How does a small protein hold on to a surface where oily side chains lie among charged ones? It has to cover the nonpolar groups without stranding the charges away from water or a partner. That is the problem at this site on a DUF177 domain-containing protein from Helicobacter.

The target sequence is: MKLEMRKIASNVPKKISLEYEGVSLEGEVVRLNGKIFRLNARIKGELMLVCSLSGKEFKRQIDEPLVLHVSDGVWDMQSQSLGFDNLDVIESFNGFIDLSEILRSEVESIKLDYHYTD

The starting binder, a 63-residue miniprotein, is: QAWYRQFTPYDAFFLYRRHVKFYKALKKSGKLTPAHRKHRDGNEAKALKLYEYYLEWLAKKRQ

Predicted starting complex, target first:
Amino acid sequence: MKLEMRKIASNVPKKISLEYEGVSLEGEVVRLNGKIFRLNARIKGELMLVCSLSGKEFKRQIDEPLVLHVSDGVWDMQSQSLGFDNLDVIESFNGFIDLSEILRSEVESIKLDYHYTD
Amino acid sequence: QAWYRQFTPYDAFFLYRRHVKFYKALKKSGKLTPAHRKHRDGNEAKALKLYEYYLEWLAKKRQ
């Protein structure tokens, strides 16, 4: 699922819902200005993870927010000073917001992160 | 340098992002144990290399 940036009007949220490997991304994309879009969503689902200490597989319920900004081209912090951390902004150079790639990369990053059973 | 090329640039970005946010969340919650600190510190170089890889890709895209 890709959203074409030029078709997202100011103050008209685009509702989004997609799934990858049993994990859903649900929320909305809004245009903040001529270059910046906000994805405000939740990631929910169940993943089979591996404990970083024991190496044992275990299931974990994922339920976390994803707030990510997407820039249409280069993000210039001096000209776009909205208070965003560099880790909360990605840049797109093809005029699309690739939601499927964002969700896939988030899910794969969760699998590869540090996990501990209780 | 070959090991990080198995990741897409977005994978590298989100992995580094999680590395940073995981440590902050544990510190904020008071659950940062010496074992967690050791594992974070032991993976810091890899996480930074992934972010460097993302930034190199980004610099090329900006041209």

The binder's first helix supplies most of the interface, while its second reaches target Y114 on one side and target F93 on the other. Each step makes one or two replacements in the parent sequence, the best binder so far. All structures and binding changes here come from a computer model's assessment of each variant, and none is measured.

True or false: with D11→Y, the binder is predicted to bind less well than the parent sequence? False; it does about as well, and the parent stays. In the first helix, D11 forms a salt bridge with target R104 and a hydrogen bond with S105, but sits near the like charge of E101. Tyrosine instead rests against target S105 and E108, so packing and reduced repulsion may offset the lost bonds.

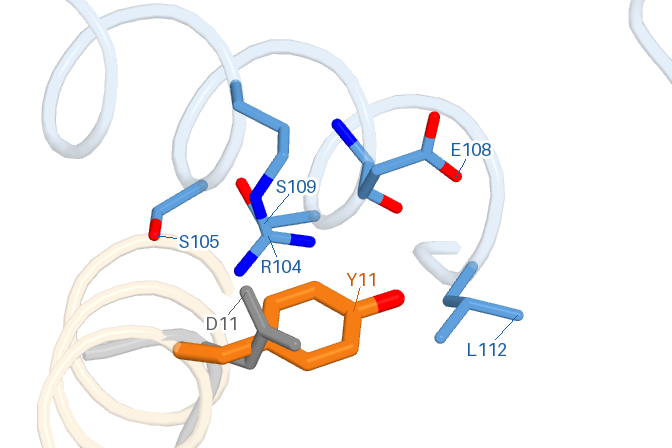
D11→Y, with the old side chain gray, the new one orange, and target residues including R104, S105 and E108 blue. Here and below, any dashes link polar atoms that lie close in one sampled model; the text follows the consensus of the predictions, so the two can differ.

Can the variant with R17→K and Y51→E out-bind the parent sequence? No, it is predicted to fall short and is dropped. Lysine keeps arginine's hydrogen bond to the backbone of target L87 but loses the salt bridges to D88 and E106. In the second helix, glutamate gives up tyrosine's contact with target L87. Either loss could be responsible.

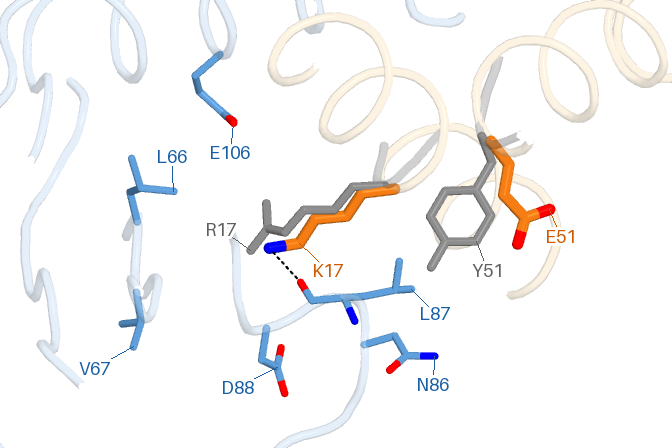
R17→K and Y51→E near target L87, D88 and E106.

Compared with the parent sequence, do F13→A and Y54→Q improve binding? No, predicted binding declines sharply, and neither is kept. Binder F13 lies against target L87 and I90, whereas Y54, in the second helix, only grazes V89 and I90. The variant cannot be placed reliably on the target, so a lost hydrophobic anchor is only a plausible explanation.

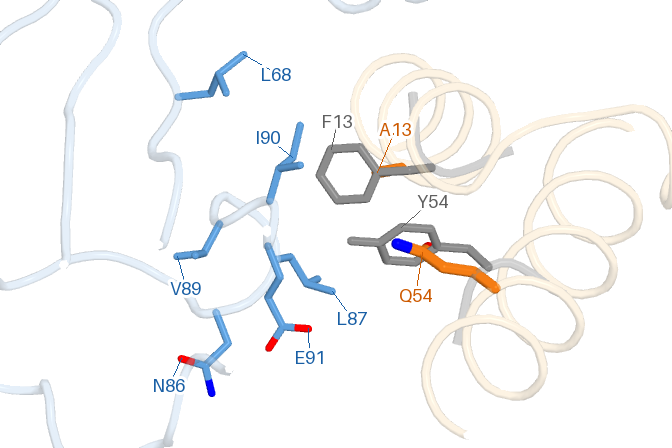
F13→A and Y54→Q near target L87, V89 and I90.

Is L15→I a neutral replacement as far as binding goes? No, it is predicted to be beneficial and enters the parent sequence. Both side chains reach from the first helix to target S109 and L112. Isoleucine branches closer to the backbone and may fit differently, but the unchanged contacts do not explain the gain.

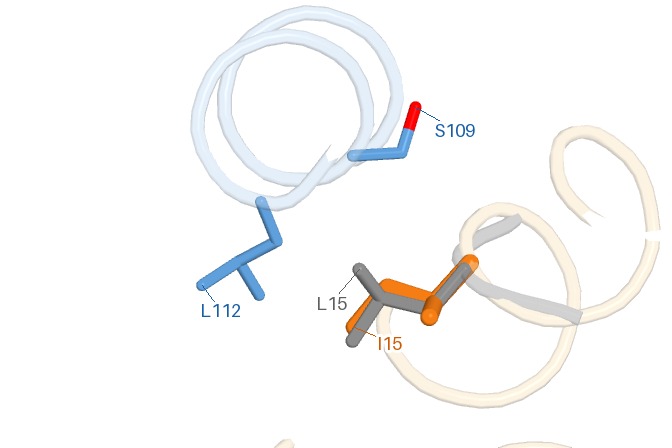
L15→I beside target S109 and L112.

What is the verdict on D11→E with H39→W: a help, a hindrance or neither? A help, by prediction, and both are carried forward. The longer glutamate keeps the salt bridge to target R104, leans on R104 and S105, and no longer crowds E101. In the second helix, tryptophan covers target D113 as well as Y114, and binder R40 gains a salt bridge to D113. A few contacts lapse elsewhere, and neither replacement can be credited alone.

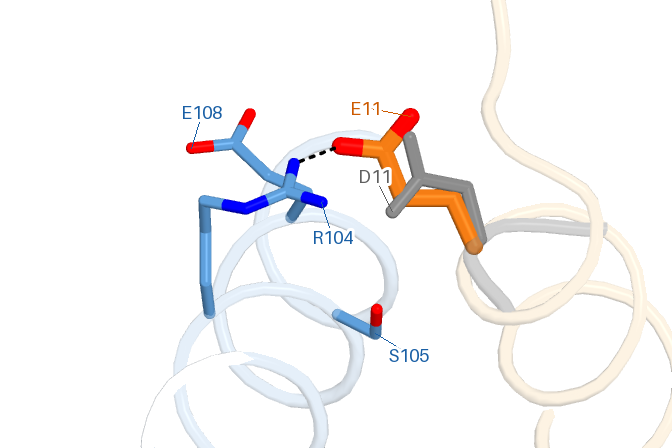
D11→E beside target R104, S105 and E108.

True or false: K21→A weakens predicted binding relative to the parent sequence? True, so lysine stays. From the first helix it pairs with target D88, while the short, uncharged alanine finds no lasting partner. That probably accounts for the decline, although the bridge from binder R40 to target D113 also disappears.

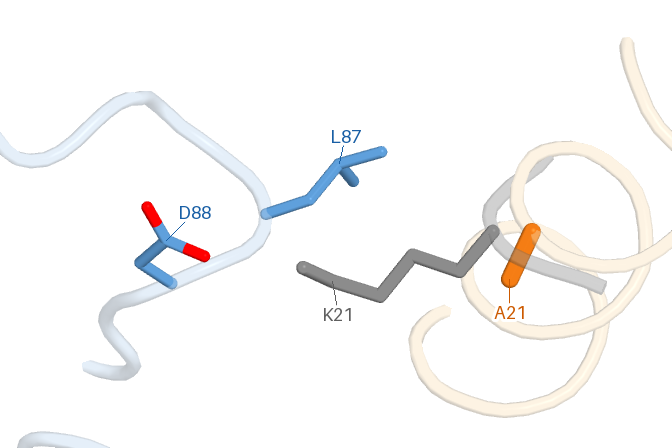
K21→A near target L87 and D88.

Can the Y54→T variant out-bind the parent sequence? No, the prediction is a tie, and tyrosine remains. It only brushes target I90 and E91, so threonine seems to sacrifice little by making no stable contact. This tolerance points to F13→A as the likelier cause of the third step's decline, though threonine is not glutamine.

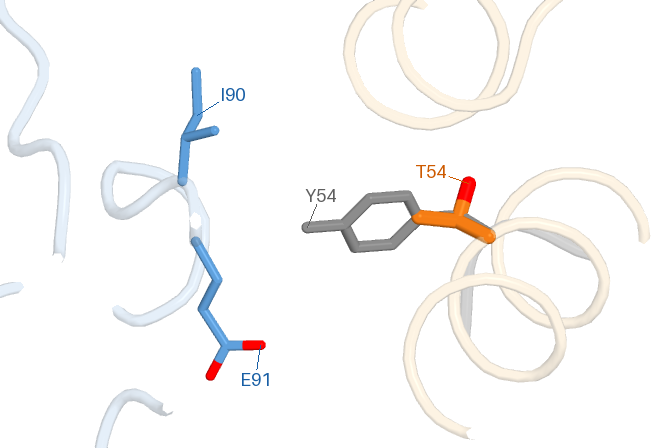
Y54→T near target I90 and E91.

Set against the parent sequence, does the version with Y16→E and Y51→F bind better? No, computed binding is on a par, and the parent stands. At position 16, in the first helix, glutamate retains little of tyrosine's contact with target L87. Binder F51 still meets target L87 and adds N86, suggesting that the ring can serve without its hydroxyl.

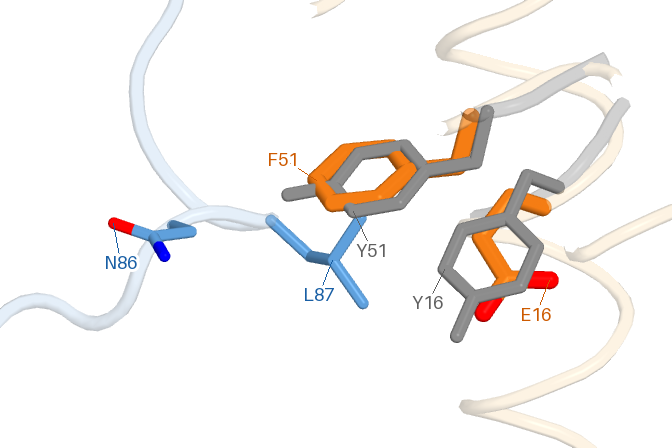
Y51→F and Y16→E beside target N86 and L87.

Is F22→S neutral for binding? No, it is modelled as beneficial and joins the parent sequence. Phenylalanine, in the first helix, presses a nonpolar ring against target D113, whereas serine forms a hydrogen bond with it. A small hydroxyl-bearing side chain is probably the better neighbour for a carboxylate.

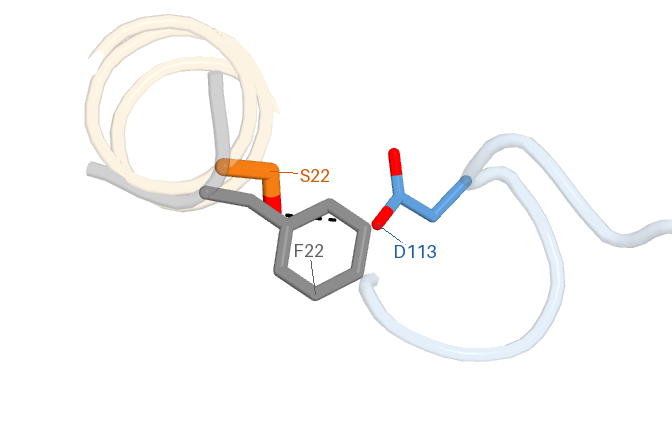
F22→S beside target D113.

Are Y16→F and R62→K a help, a hindrance or neither? Neither, by prediction, so they are left behind. Phenylalanine preserves the contact with target L87. Near the end of the second helix, lysine still touches target V74 but loses arginine's contact with F93 and salt bridge to E91. A new hydrogen bond from binder Y54 to target E91 may compensate.

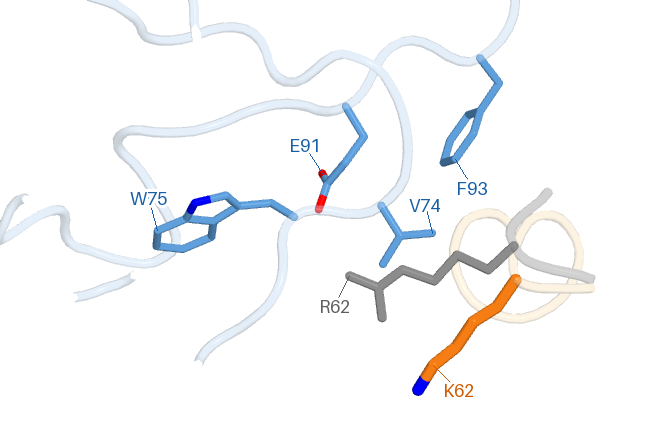
R62→K near target V74, E91 and F93.

True or false: with Y10→L and R40→Y, the binder no longer matches the parent sequence in predicted binding strength? False; it is expected to bind better, and both are adopted. In the first helix, leucine gives up a hydrogen bond to the backbone of target E91, but keeps I90 and E101 and adds I102 and S105. Binder Y40 exchanges the salt bridge to target D113 for a hydrogen bond and lies against Y114. Fuller packing at either position could explain the gain.

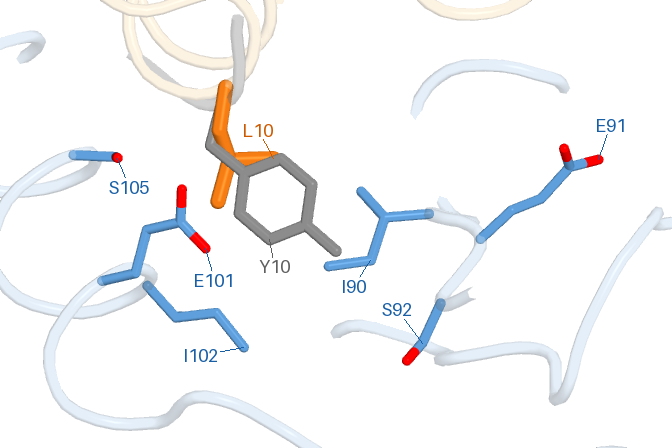
Y10→L among target I90, E101, I102 and S105.

Can a variant carrying F14→E and R62→Q out-bind the parent sequence? No, it falls short in the prediction and is set aside. Binder F14, in the first helix, covers target L68, S105 and E106. Glutamate rests only on S105 and brings a negative charge close to E106, a likely penalty. Binder Q62 still touches target V74 and F93 but reduces the E91 salt bridge to a hydrogen bond, which may contribute.

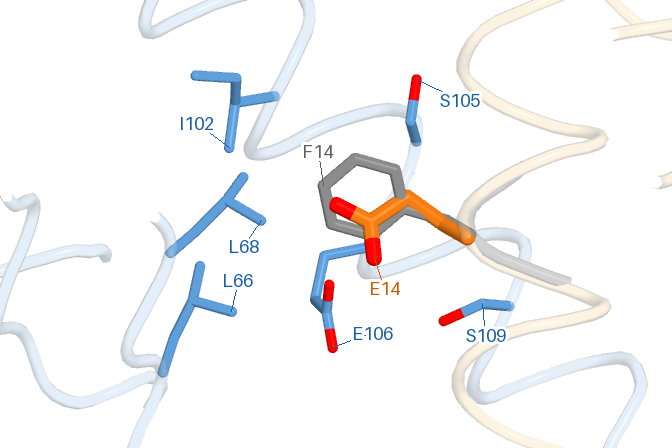
F14→E among target L68, S105 and E106.

Do R18→F and L58→I improve on the parent sequence? No, modelled binding declines steeply, and both are rejected. From the first helix, R18 forms salt bridges with target E64 and E106 and a hydrogen bond with S109. Phenylalanine can make none of these, though it still touches I110 and D113. In the second helix, I58 keeps target E91 but loses F93. The lost polar network looks the larger cost, but this step does not isolate it.

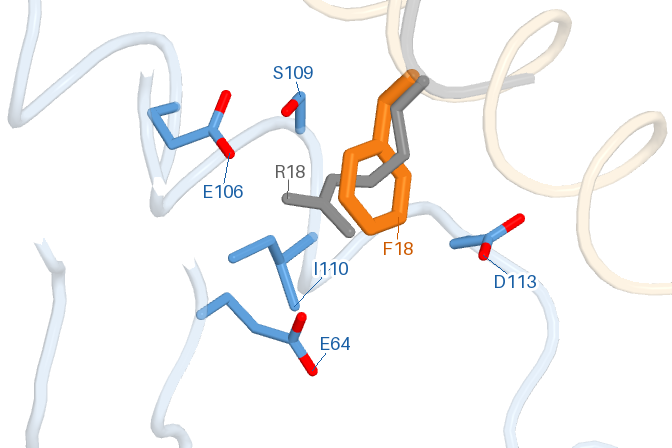
R18→F among target E64, E106, S109 and D113.

Is W39→F a neutral replacement? Yes, it is predicted to be neutral, and tryptophan stays. Either ring lies against target D113 and Y114, so the smaller aromatic side chain appears sufficient to cover this patch.

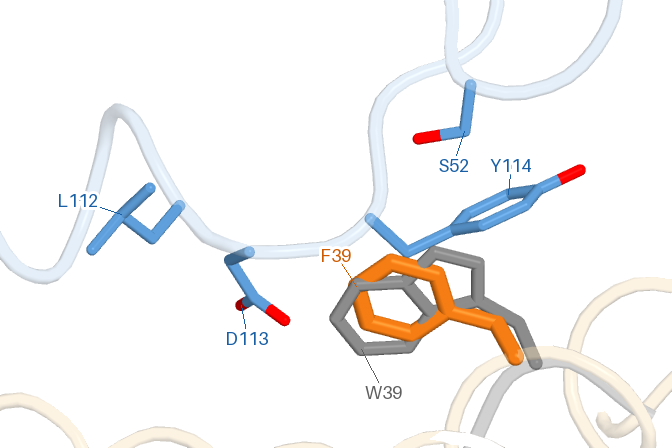
W39→F beside target D113 and Y114.

How should L58→R with K61→L be judged: help, hindrance or neither? Neither, as computed, and the parent sequence is unchanged. Arginine keeps the contact with target E91 but not F93, while L61, a helical turn along, meets F93 just as lysine does. Since position 58 can lose F93 here without evident cost, R18→F becomes the stronger suspect in the thirteenth step.

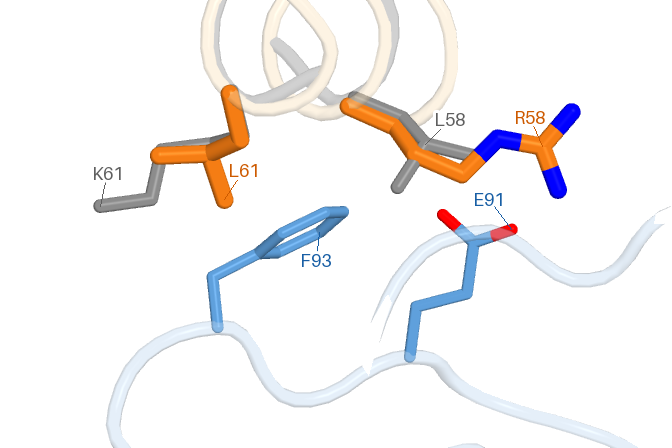
L58→R and K61→L beside target E91 and F93.

True or false: with W39→L and R62→L, the binder is expected to bind less well than the parent sequence? True, and neither is kept. Binder L39 touches target Y114 and Y116 but leaves D113. Binder L62 retains target V74 while losing F93 and the salt bridge to E91. Lysine at 62 is tolerated with similar losses, which hints that the missing ring at 39 matters, though that earlier variant gains other contacts.

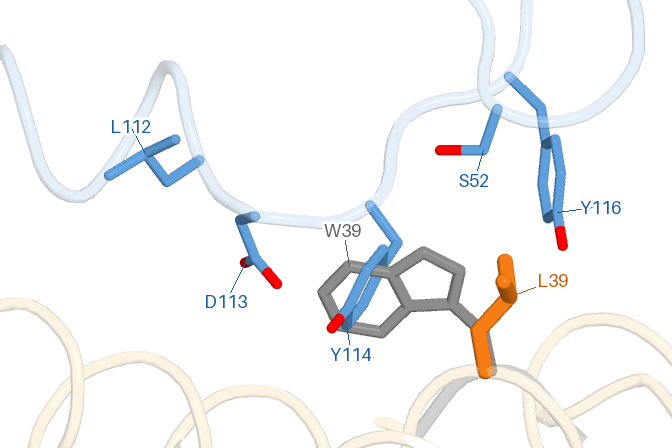
W39→L near target D113, Y114 and Y116.

The best design overall comes from the eleventh step and is predicted to bind far better than the start. It carries Y10→L, D11→E, L15→I, F22→S, H39→W and R40→Y.

Its sequence is: QAWYRQFTPLEAFFIYRRHVKSYKALKKSGKLTPAHRKWYDGNEAKALKLYEYYLEWLAKKRQ

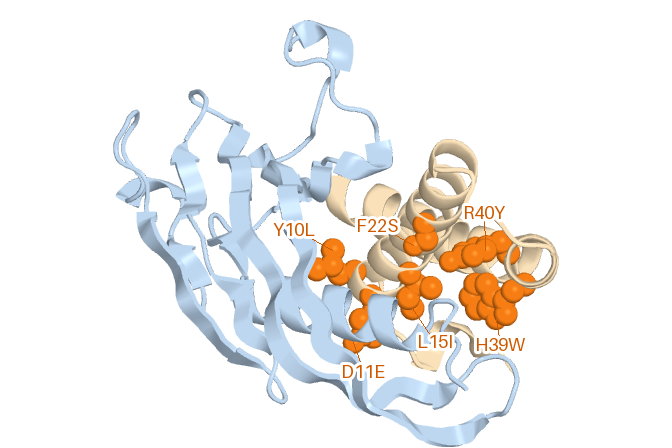
The final complex, with the target pale blue, the binder pale orange, and side chains that differ from the start as orange spheres.

What does this target want from a binder? The predictions favor a first helix with a nonpolar face, in which L10, F13 and F14 cover target L68, L87, I90 and I102, and I15 meets L112. Alongside, they favor positive side chains for the target's acids, with binder R17 at E106, R18 at E64 and E106, and K21 at D88. Binder E11 pairs with target R104, though a salt bridge there appears dispensable.

Around target D113 and Y114, the favored arrangement is a small hydrogen-bonding side chain at binder position 22 and aromatic rings at 39 and 40. Binder positions 16, 54, 58 and 61 tolerate some variety, and 62 seems safest with a positive charge. Much of this rests on paired replacements, but the predictions argue against shrinking F13, placing an acid at 14 beside target E106, or removing the salt bridges of binder residues 17, 18 and 21.